Sequence changes in a minibinder against a VWFA domain-containing protein

The target was a VWFA domain-containing protein from Desulfovibrio desulfuricans.

Target sequence: MRHGQPVPVMFDIRASGGTPLAGALWWVLQTMLPLKEQRKMILVITDGMPDNPLAANNAIGAAQKLGFEVYGLGIRDEHITRLLPHTSKVVNDLSELVPAMFAMLQAALLKGGEV

Starting binder sequence: MVLLLVIPVSDDDDDDDDDGKKLRLIVYIIVADKNGIRRKRFEVEIDIDNIDDGLRSLVYRALDFAKN

Computed backbone of the complex, before any changes:
């Protein structure tokens, strides 16, 4: 199986006017999928709109279908709750971010080990 | 800005009779913003009996990397 090397930047992120969420997610998927660990968690933290919301939604969907656990935190931005309606939360200030990250990681790890 | 914490979790091995179970994590931190994409990989073991301290340290390391 042989294909030409894709453009070094799969998506020209610098030409976008927004947050390159989709590109970052696809990089993660390409990198983490061959790992032997069966459980893979992704915590997405964003303070802006994705530069390509359809592409971001597609990348999240692909991750979930591949068995990744995807969680989200939006900083004063509710768009993450549309992408991740069951596993996301919005914080209103950066001072709330640390407790929210801690709580989500703790809950995710408990879900995987115990109820 | 987008910050991704990617944590592949190993759930096998380390079932020794030692006191205190440990959770071994490989953590990838990806920061994507207008400047480009930065990434960092590190391994951490978290004592399940002290999971709060381990997770708190991980959170602060991720945020510190995102600020730089």
């Amino acid at each position: 199986m042989r294909h030409g090397q894709p453009v070094p930047v799969m998506f020209d992120i610098r030409a976008s006017g927004g947050t390159p969420l989709a590109g970052a997610l696809w990089w993660v998927l390409q990198t983490m999928l061959p790992l032997k660990e069966q459980r893979k968690m992704i915590l997405v933290i964003t303070d802006g709109m994705p530069d390509n919301p359809l592409a971001a939604n597609n990348a999240i969907g692909a991750a979930q279908k591949l068995g990744f656990e995807v969680y989200g935190l939006g900083i004063r931005d509710e768009h993450i709750t549309r992408l991740l309606p069951h596993t996301s939360k919005v914080v209103n200030d950066l001072s709330e971010l640390v407790p929210a990250m801690f709580a989500m990681l703790q809950a995710a790890l408990l879900k995987g080990g115990e109820v | 800005m987008v910050l991704l914490l990617v944590i592949p979790v190993s759930d096998d091995d380390d079932d020794d009779d030692d006191d205190g179970k440990k959770l071994r994590l490989i953590v990838y931190i990806i920061v994507a913003d207008k400047n480009g994409i930065r990434r960092k990989r590190f391994e951490v073991e978290i004592d399940i009996d002290n999971i709060d301290d381990g997770l708190r340290s991980l959170v602060y390391r991720a945020l510190d990397f995102a600020k730089n």

Nothing was measured in the laboratory; all structures and outcomes were computed predictions.

Trial 1 made M1→R and I7→V in the starting binder. The backbone of M1 had hydrogen-bonded to target T46 and D47, while I7, in the first strand, had paired its backbone with target M41 and packed against it. The variant was predicted to perform on par with the starting binder, which remained the running best. R1 kept the bonds to D47 but not T46, and V7 kept both contacts with M41. These largely backbone interactions probably depended little on the side chains.

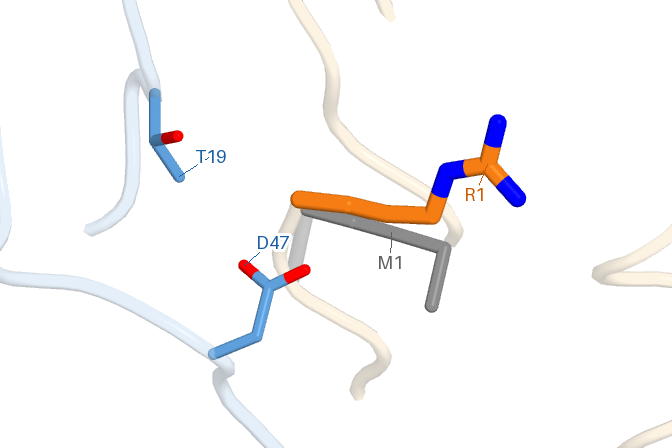
Binder M1→R near target T19 and D47, with the old side chain in gray, the new one in orange and target residues in blue. These views use one predicted model apiece and draw its polar contacts as dashes; the text follows the consensus of the predictions, so the two can differ.

Trial 2 combined M1→H, at the same backbone-bonded position, with I26→R in the second strand, where isoleucine had grazed target E37. With both in place, the modelled binder appeared to match the running best, and neither was kept. H1 retained the backbone bonds to target D47, and R26 formed a salt bridge with E37. The cost of taking the charges out of water may have offset their attraction.

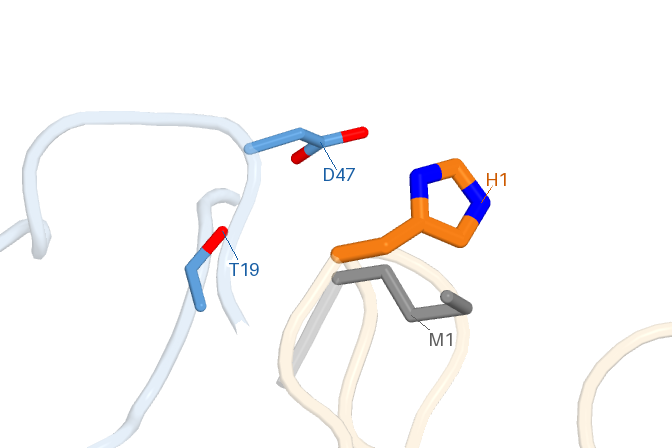
Binder M1→H near target T19 and D47.

Trial 3 introduced I51→F and D52→H in the binder's helix. I51 had only brushed target L109, whereas D52 had rested on target F102 and hydrogen-bonded to Q106. Computed binding was essentially unaltered, and the pair was set aside. F51 reached target Q106, L109 and L110, and H52 preserved the aspartate's contacts. The pose also shifted, rearranging contacts at the binder's N-terminus and possibly cancelling any gain from the aromatic ring.

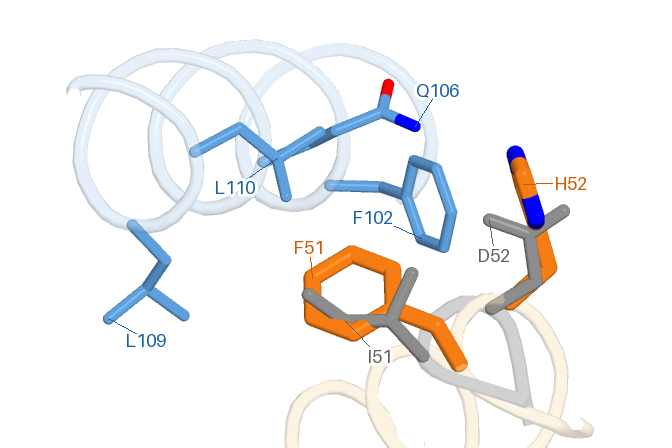
Binder I51→F and D52→H with target F102, Q106, L109 and L110.

Trial 4 tested V9→L and A62→V. V9 had made backbone and packing contacts with target R39, while A62 had no stable partner. Against the target, the variant was predicted to perform about as well as the running best and was not adopted. V62 gained packing against target M101, but L9 lost its hold on target R39 and only skimmed E37. A gain on the helix may have balanced losses along the strand.

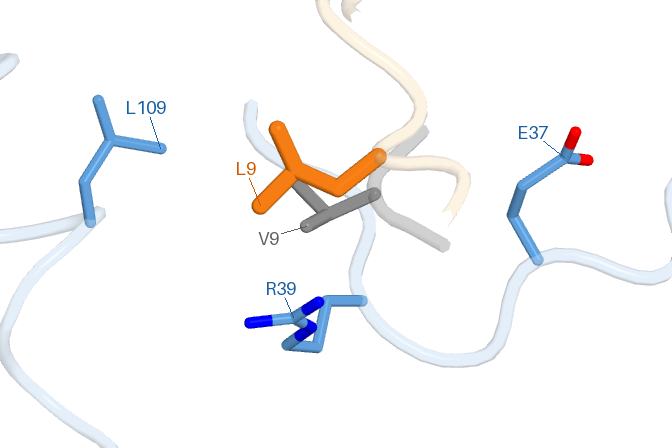
Binder V9→L with target E37, R39 and L109.

Trial 5 paired V6→N with L58→M. V6 had sat against target V28, M32 and I42, and L58 had lightly touched target L105. With these changes, the binder was predicted to underperform the running best, and both were dropped. N6 retained only M32 of those three partners, while M58 stayed marginal. A polar amide on a hydrophobic patch was the likelier cause, although the changes were not separated.

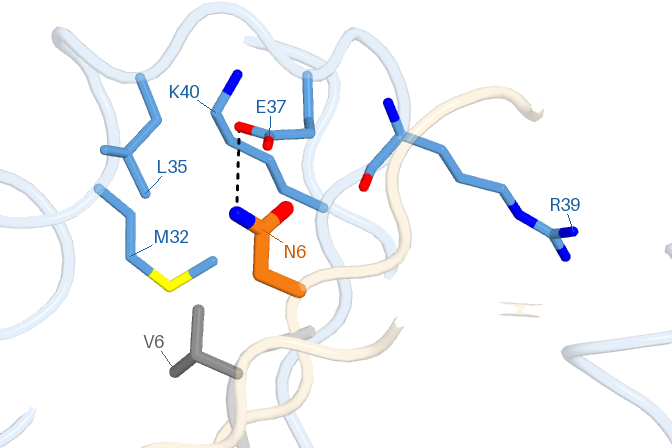
Binder V6→N with target M32, L35, E37, R39 and K40, the old binder superimposed on the new pose.

Trial 6 made L55→I alone, at a helix position lying against target F102, L105, Q106 and L109. Binding was computed to be about the same, so the running best stood. I55 kept all four partners, suggesting that this largely hydrophobic surface accepted either branching pattern.

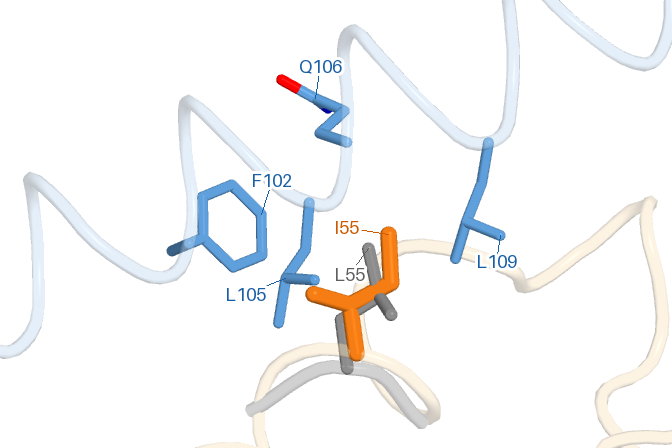
Binder L55→I with target F102, L105, Q106 and L109.

Trial 7 tested Y60→F, where the tyrosine had packed against target V98. The variant's predicted performance was on par with the running best, and it was not retained. F60 still met V98, so the ring rather than its hydroxyl probably supplied the contact.

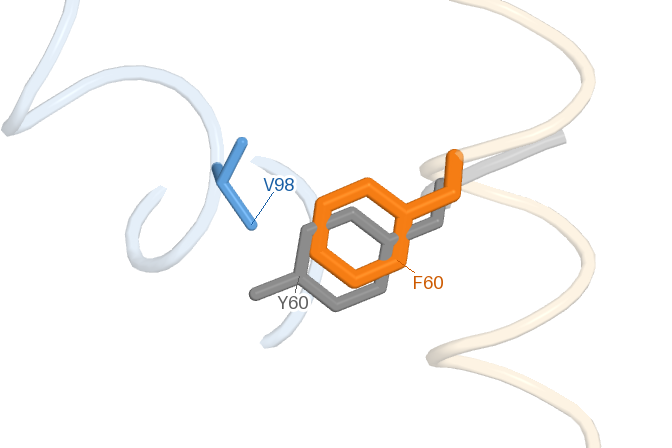
Binder Y60→F beside target V98.

Trial 8 made V9→I, replacing the valine that had paired with and leaned on target R39. With I9 in place, the modelled binder appeared to outbind the running best, and the change was carried forward. I9 preserved both interactions and also reached target L109, although binder D52 lost its hydrogen bond to target Q106. Unlike the leucine of trial 4, isoleucine shares valine's strand-favoring β-branch, which plausibly maintained the pairing while the extra carbon added hydrophobic contact.

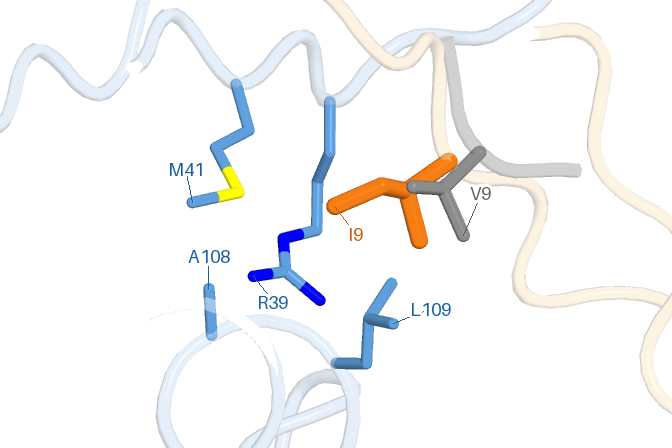
Binder V9→I with target R39, M41, A108 and L109.

Trial 9 introduced V6→A and P8→G in the first strand. V6 had contacted target V28, M32 and I42, and P8 had contacted target L35 and E37. Tighter binding was computed, and this variant became the running best. A6 kept V28 and M32, while G8 made only glancing contacts. Nearby, binder I7 and I9 gained packing against target M41, and binder I26 against target L35. Smaller residues, or release from proline's backbone constraint, may have let the strand settle better, but neither change could be credited alone.

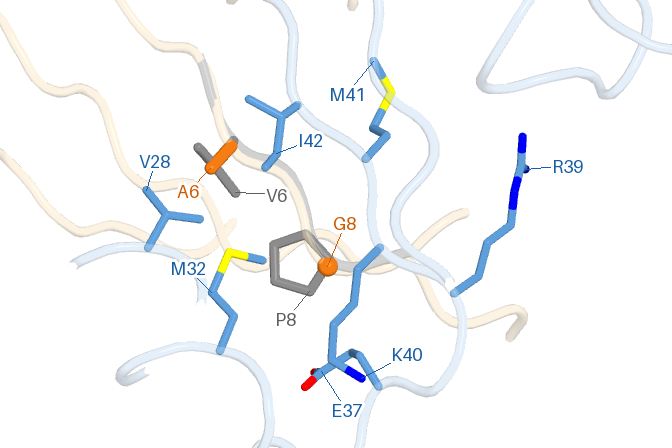
Binder V6→A and P8→G with target V28, M32, E37, R39, K40, M41 and I42.

Trial 10 combined L4→N, D33→A, K34→A and D52→N. L4 had nestled among target A24, L25 and V44, and loop residues D33 and K34 had no lasting contacts. D52 lay on target F102 and was again bonded to Q106. The variant was predicted to perform far worse than the running best and was discarded. N4 made only faint contacts, both alanines grazed target A15, and N52 kept the aspartate's interactions. The likeliest explanation was the polar side chain in the hydrophobic site around position 4, though it was not tested alone.

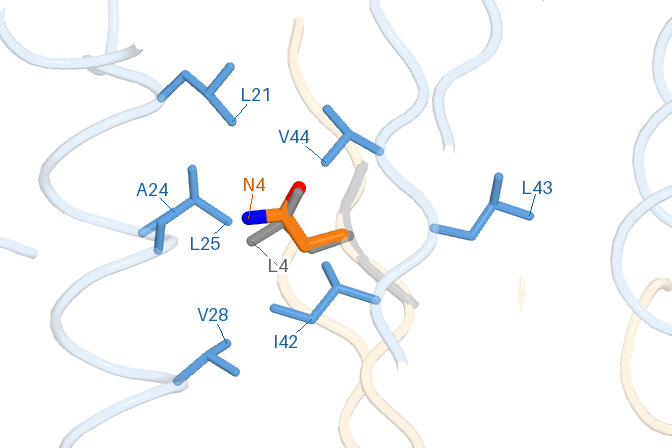
Binder L4→N with target L21, A24, L25, V28, I42, L43 and V44.

Trial 11 made L3→K and D33→Y. L3 had engaged target I45 through both backbone and side chain, whereas D33 had no steady partner. With the pair in place, the binder fell short of the running best in the prediction, and neither change was kept. K3 held the backbone bond but lost the packing, and Y33 merely brushed target P20. Charged lysine was probably a poor replacement against nonpolar I45, although a contribution from Y33 could not be excluded.

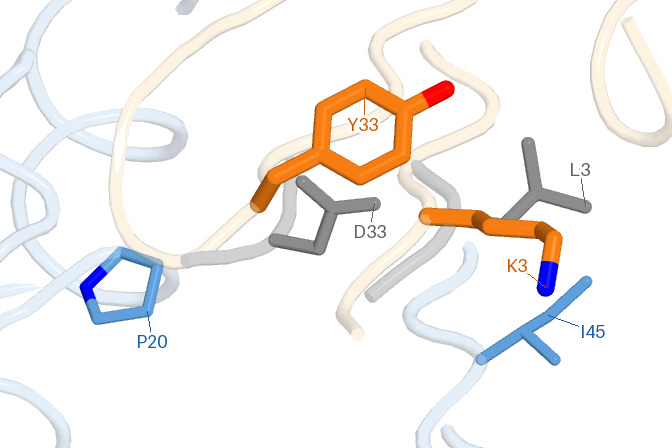
Binder L3→K and D33→Y with target P20 and I45.

Trial 12 tested G36→A and I37→L, where a loop entered the third strand. G36 had no regular contact, and I37 had rested against target I13. Computed binding was unaltered, leaving the running best in place. A36 skimmed target R14 and L37 lost the I13 contact, which suggested that this region contributed little.

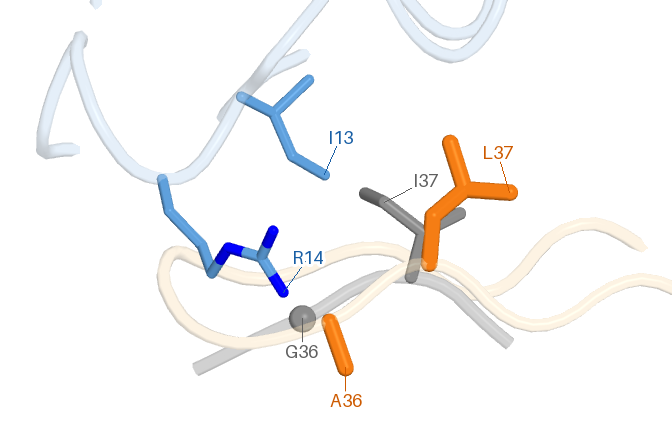
Binder G36→A and I37→L near target I13 and R14.

Trial 13 paired L4→I with D52→E. L4 had packed against target A24, L25 and V44, and D52 had engaged target F102 and Q106. The variant was predicted to perform level with the running best and was not taken forward. I4 kept A24 and L25, while E52 kept F102 without the bond to Q106. Neither that bond nor the V44 contact seemed essential.

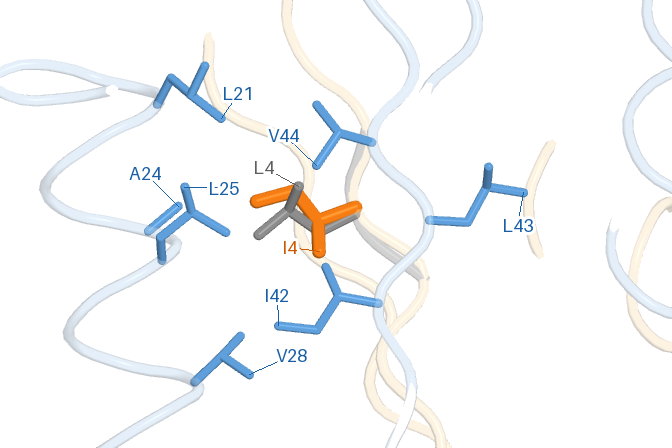
Binder L4→I with target L21, A24, L25, V28, I42, L43 and V44.

Trial 14 introduced L23→A, I26→L, D52→N and L58→T. L23 and L58 had lightly touched target L109 and L105, respectively; I26 had lain against target L35 and E37, and D52 had met target F102 and Q106. With all four, the modelled binder appeared to underperform the running best, and the set was dropped. A23 and T58 had no stable contacts, L26 kept only E37, and N52 preserved both partners. Several small hydrophobic losses may have added up, despite a new backbone bond from binder I9 to target Q38.

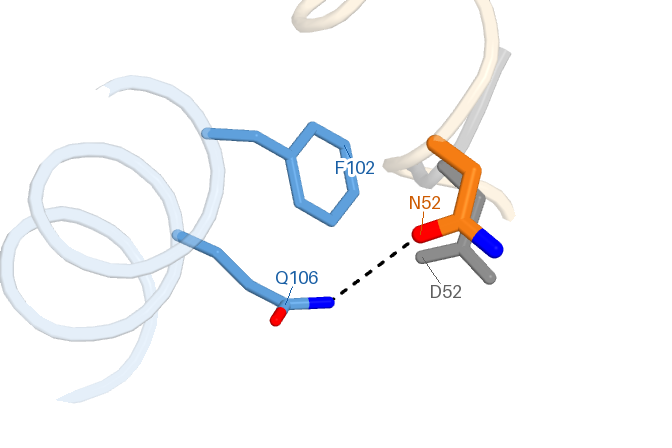
Binder D52→N with target F102 and Q106.

Trial 15 made R56→S in the helix, where arginine had only grazed target F102. Binding was computed to be unchanged, and arginine was retained. S56 touched F102 just as lightly, consistent with a position at the rim of the interface.

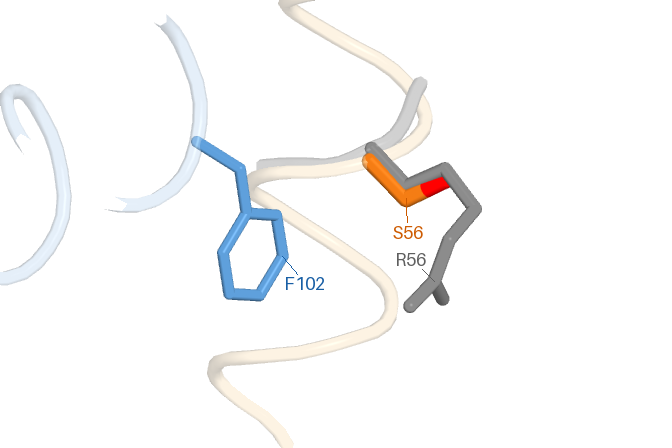
Binder R56→S beside target F102.

Trial 16 tested L3→I, at the residue paired with and packed against target I45. Predicted performance was on par with the running best, which stayed as it was. I3 maintained both interactions, suggesting that either aliphatic side chain could supply the packing that lysine had lost.

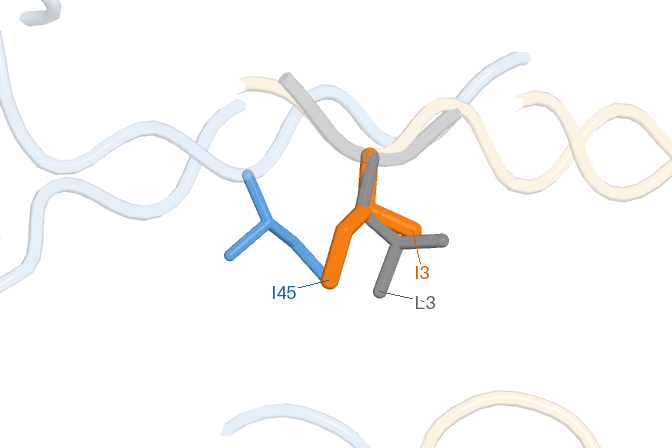
Binder L3→I beside target I45.

Trial 17 combined V2→N, L3→R, Y28→H and R39→L. V2 had contacted target L21, L3 target I45, and Y28 target W27, T31 and M32; binder R39 had also lain on W27. With these changes, the binder was predicted to fall far below the running best, and all were discarded. The pose shifted, and binder L5 took over the backbone pairing with I45. N2, R3 and L39 made only slight contacts, and H28 lost W27. Polar residues may have unseated the start of the strand while packing on W27 weakened, but the individual effects were unresolved.

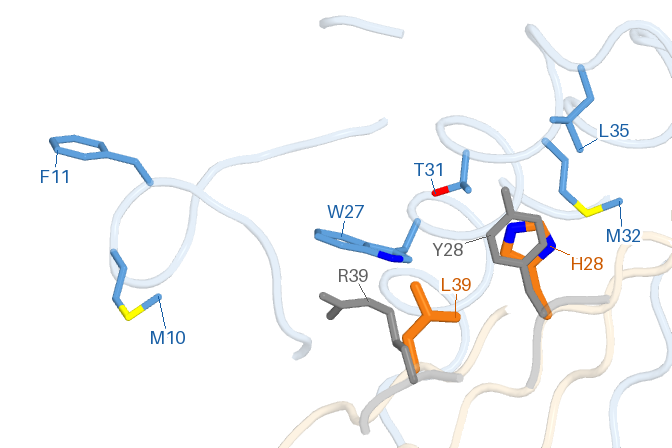
Binder Y28→H and R39→L with target M10, F11, W27, T31, M32 and L35.

Trial 18 made L3→I, L4→V, L55→I and A62→T. L3 had engaged target I45, and L4 target A24, L25 and V44. L55 had covered target F102, L105, Q106 and L109, while A62 had scarcely reached target M101. Tighter binding was computed, and all four changes were kept. I3 and I55 preserved their predecessors' contacts, V4 kept only A24, and T62 packed against M101. Binder L5 also gained packing with target L43, and binder I30 with target A24. Because L3→I and L55→I had each been neutral alone, the gain may have come from V4, T62 or the combination. Added β-branching could have steadied the strand, but the contacts did not settle the cause.

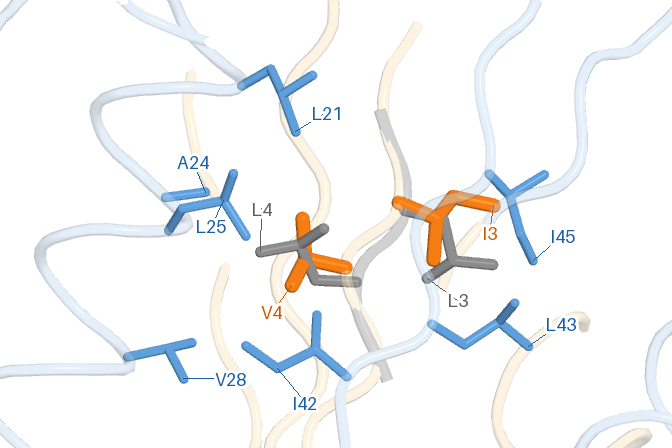
Binder L4→V and L3→I with target L21, A24, L25, V28, I42, L43 and I45.

The trial 18 variant was the best design overall and was predicted to bind far better than the starting binder, with a confidently modelled interface. It carried L3→I, L4→V, V6→A, P8→G, V9→I, L55→I and A62→T.

Final binder sequence: MVIVLAIGISDDDDDDDDDGKKLRLIVYIIVADKNGIRRKRFEVEIDIDNIDDGIRSLVYRTLDFAKN

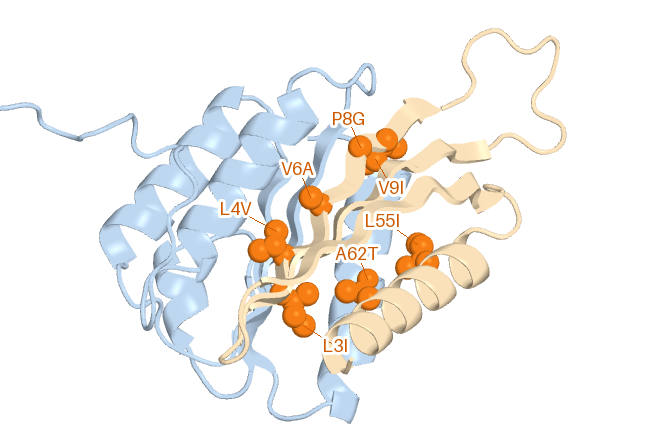
The whole final complex, with the target in pale blue, the binder in pale orange and side chains that differ from the start as orange spheres.

Overall, the predictions favored a binder whose first strand paired with the target's own strand, with backbone bonds from positions 3, 5, 7 and 9 to target I45, L43, M41 and R39. Its side chains were best kept nonpolar: valine at 2, leucine or isoleucine at 3, an aliphatic residue at 4, and isoleucine at 9, the only change predicted to help when made alone. Alanine at 6 and glycine at 8 were favored as a pair. Alongside this strand, binder I26, Y28, I30 and R39 covered the target surface from A24 to E37. The helix supplied a second, largely hydrophobic face against target V98, M101, F102, L105 and L109, using leucine or isoleucine at 55, an aromatic ring at 60, and L58, V59, T62 and L63.

The predictions disfavored variants with asparagine or a positive charge at binder positions 2, 3, 4 or 6, always tested alongside other changes, and one that gave up several small hydrophobic contacts together. Positions 1, 36, 37, 52 and 56 tolerated substitution, while variants adding a salt bridge at 26 or a larger ring-bearing residue at 51 brought no predicted gain.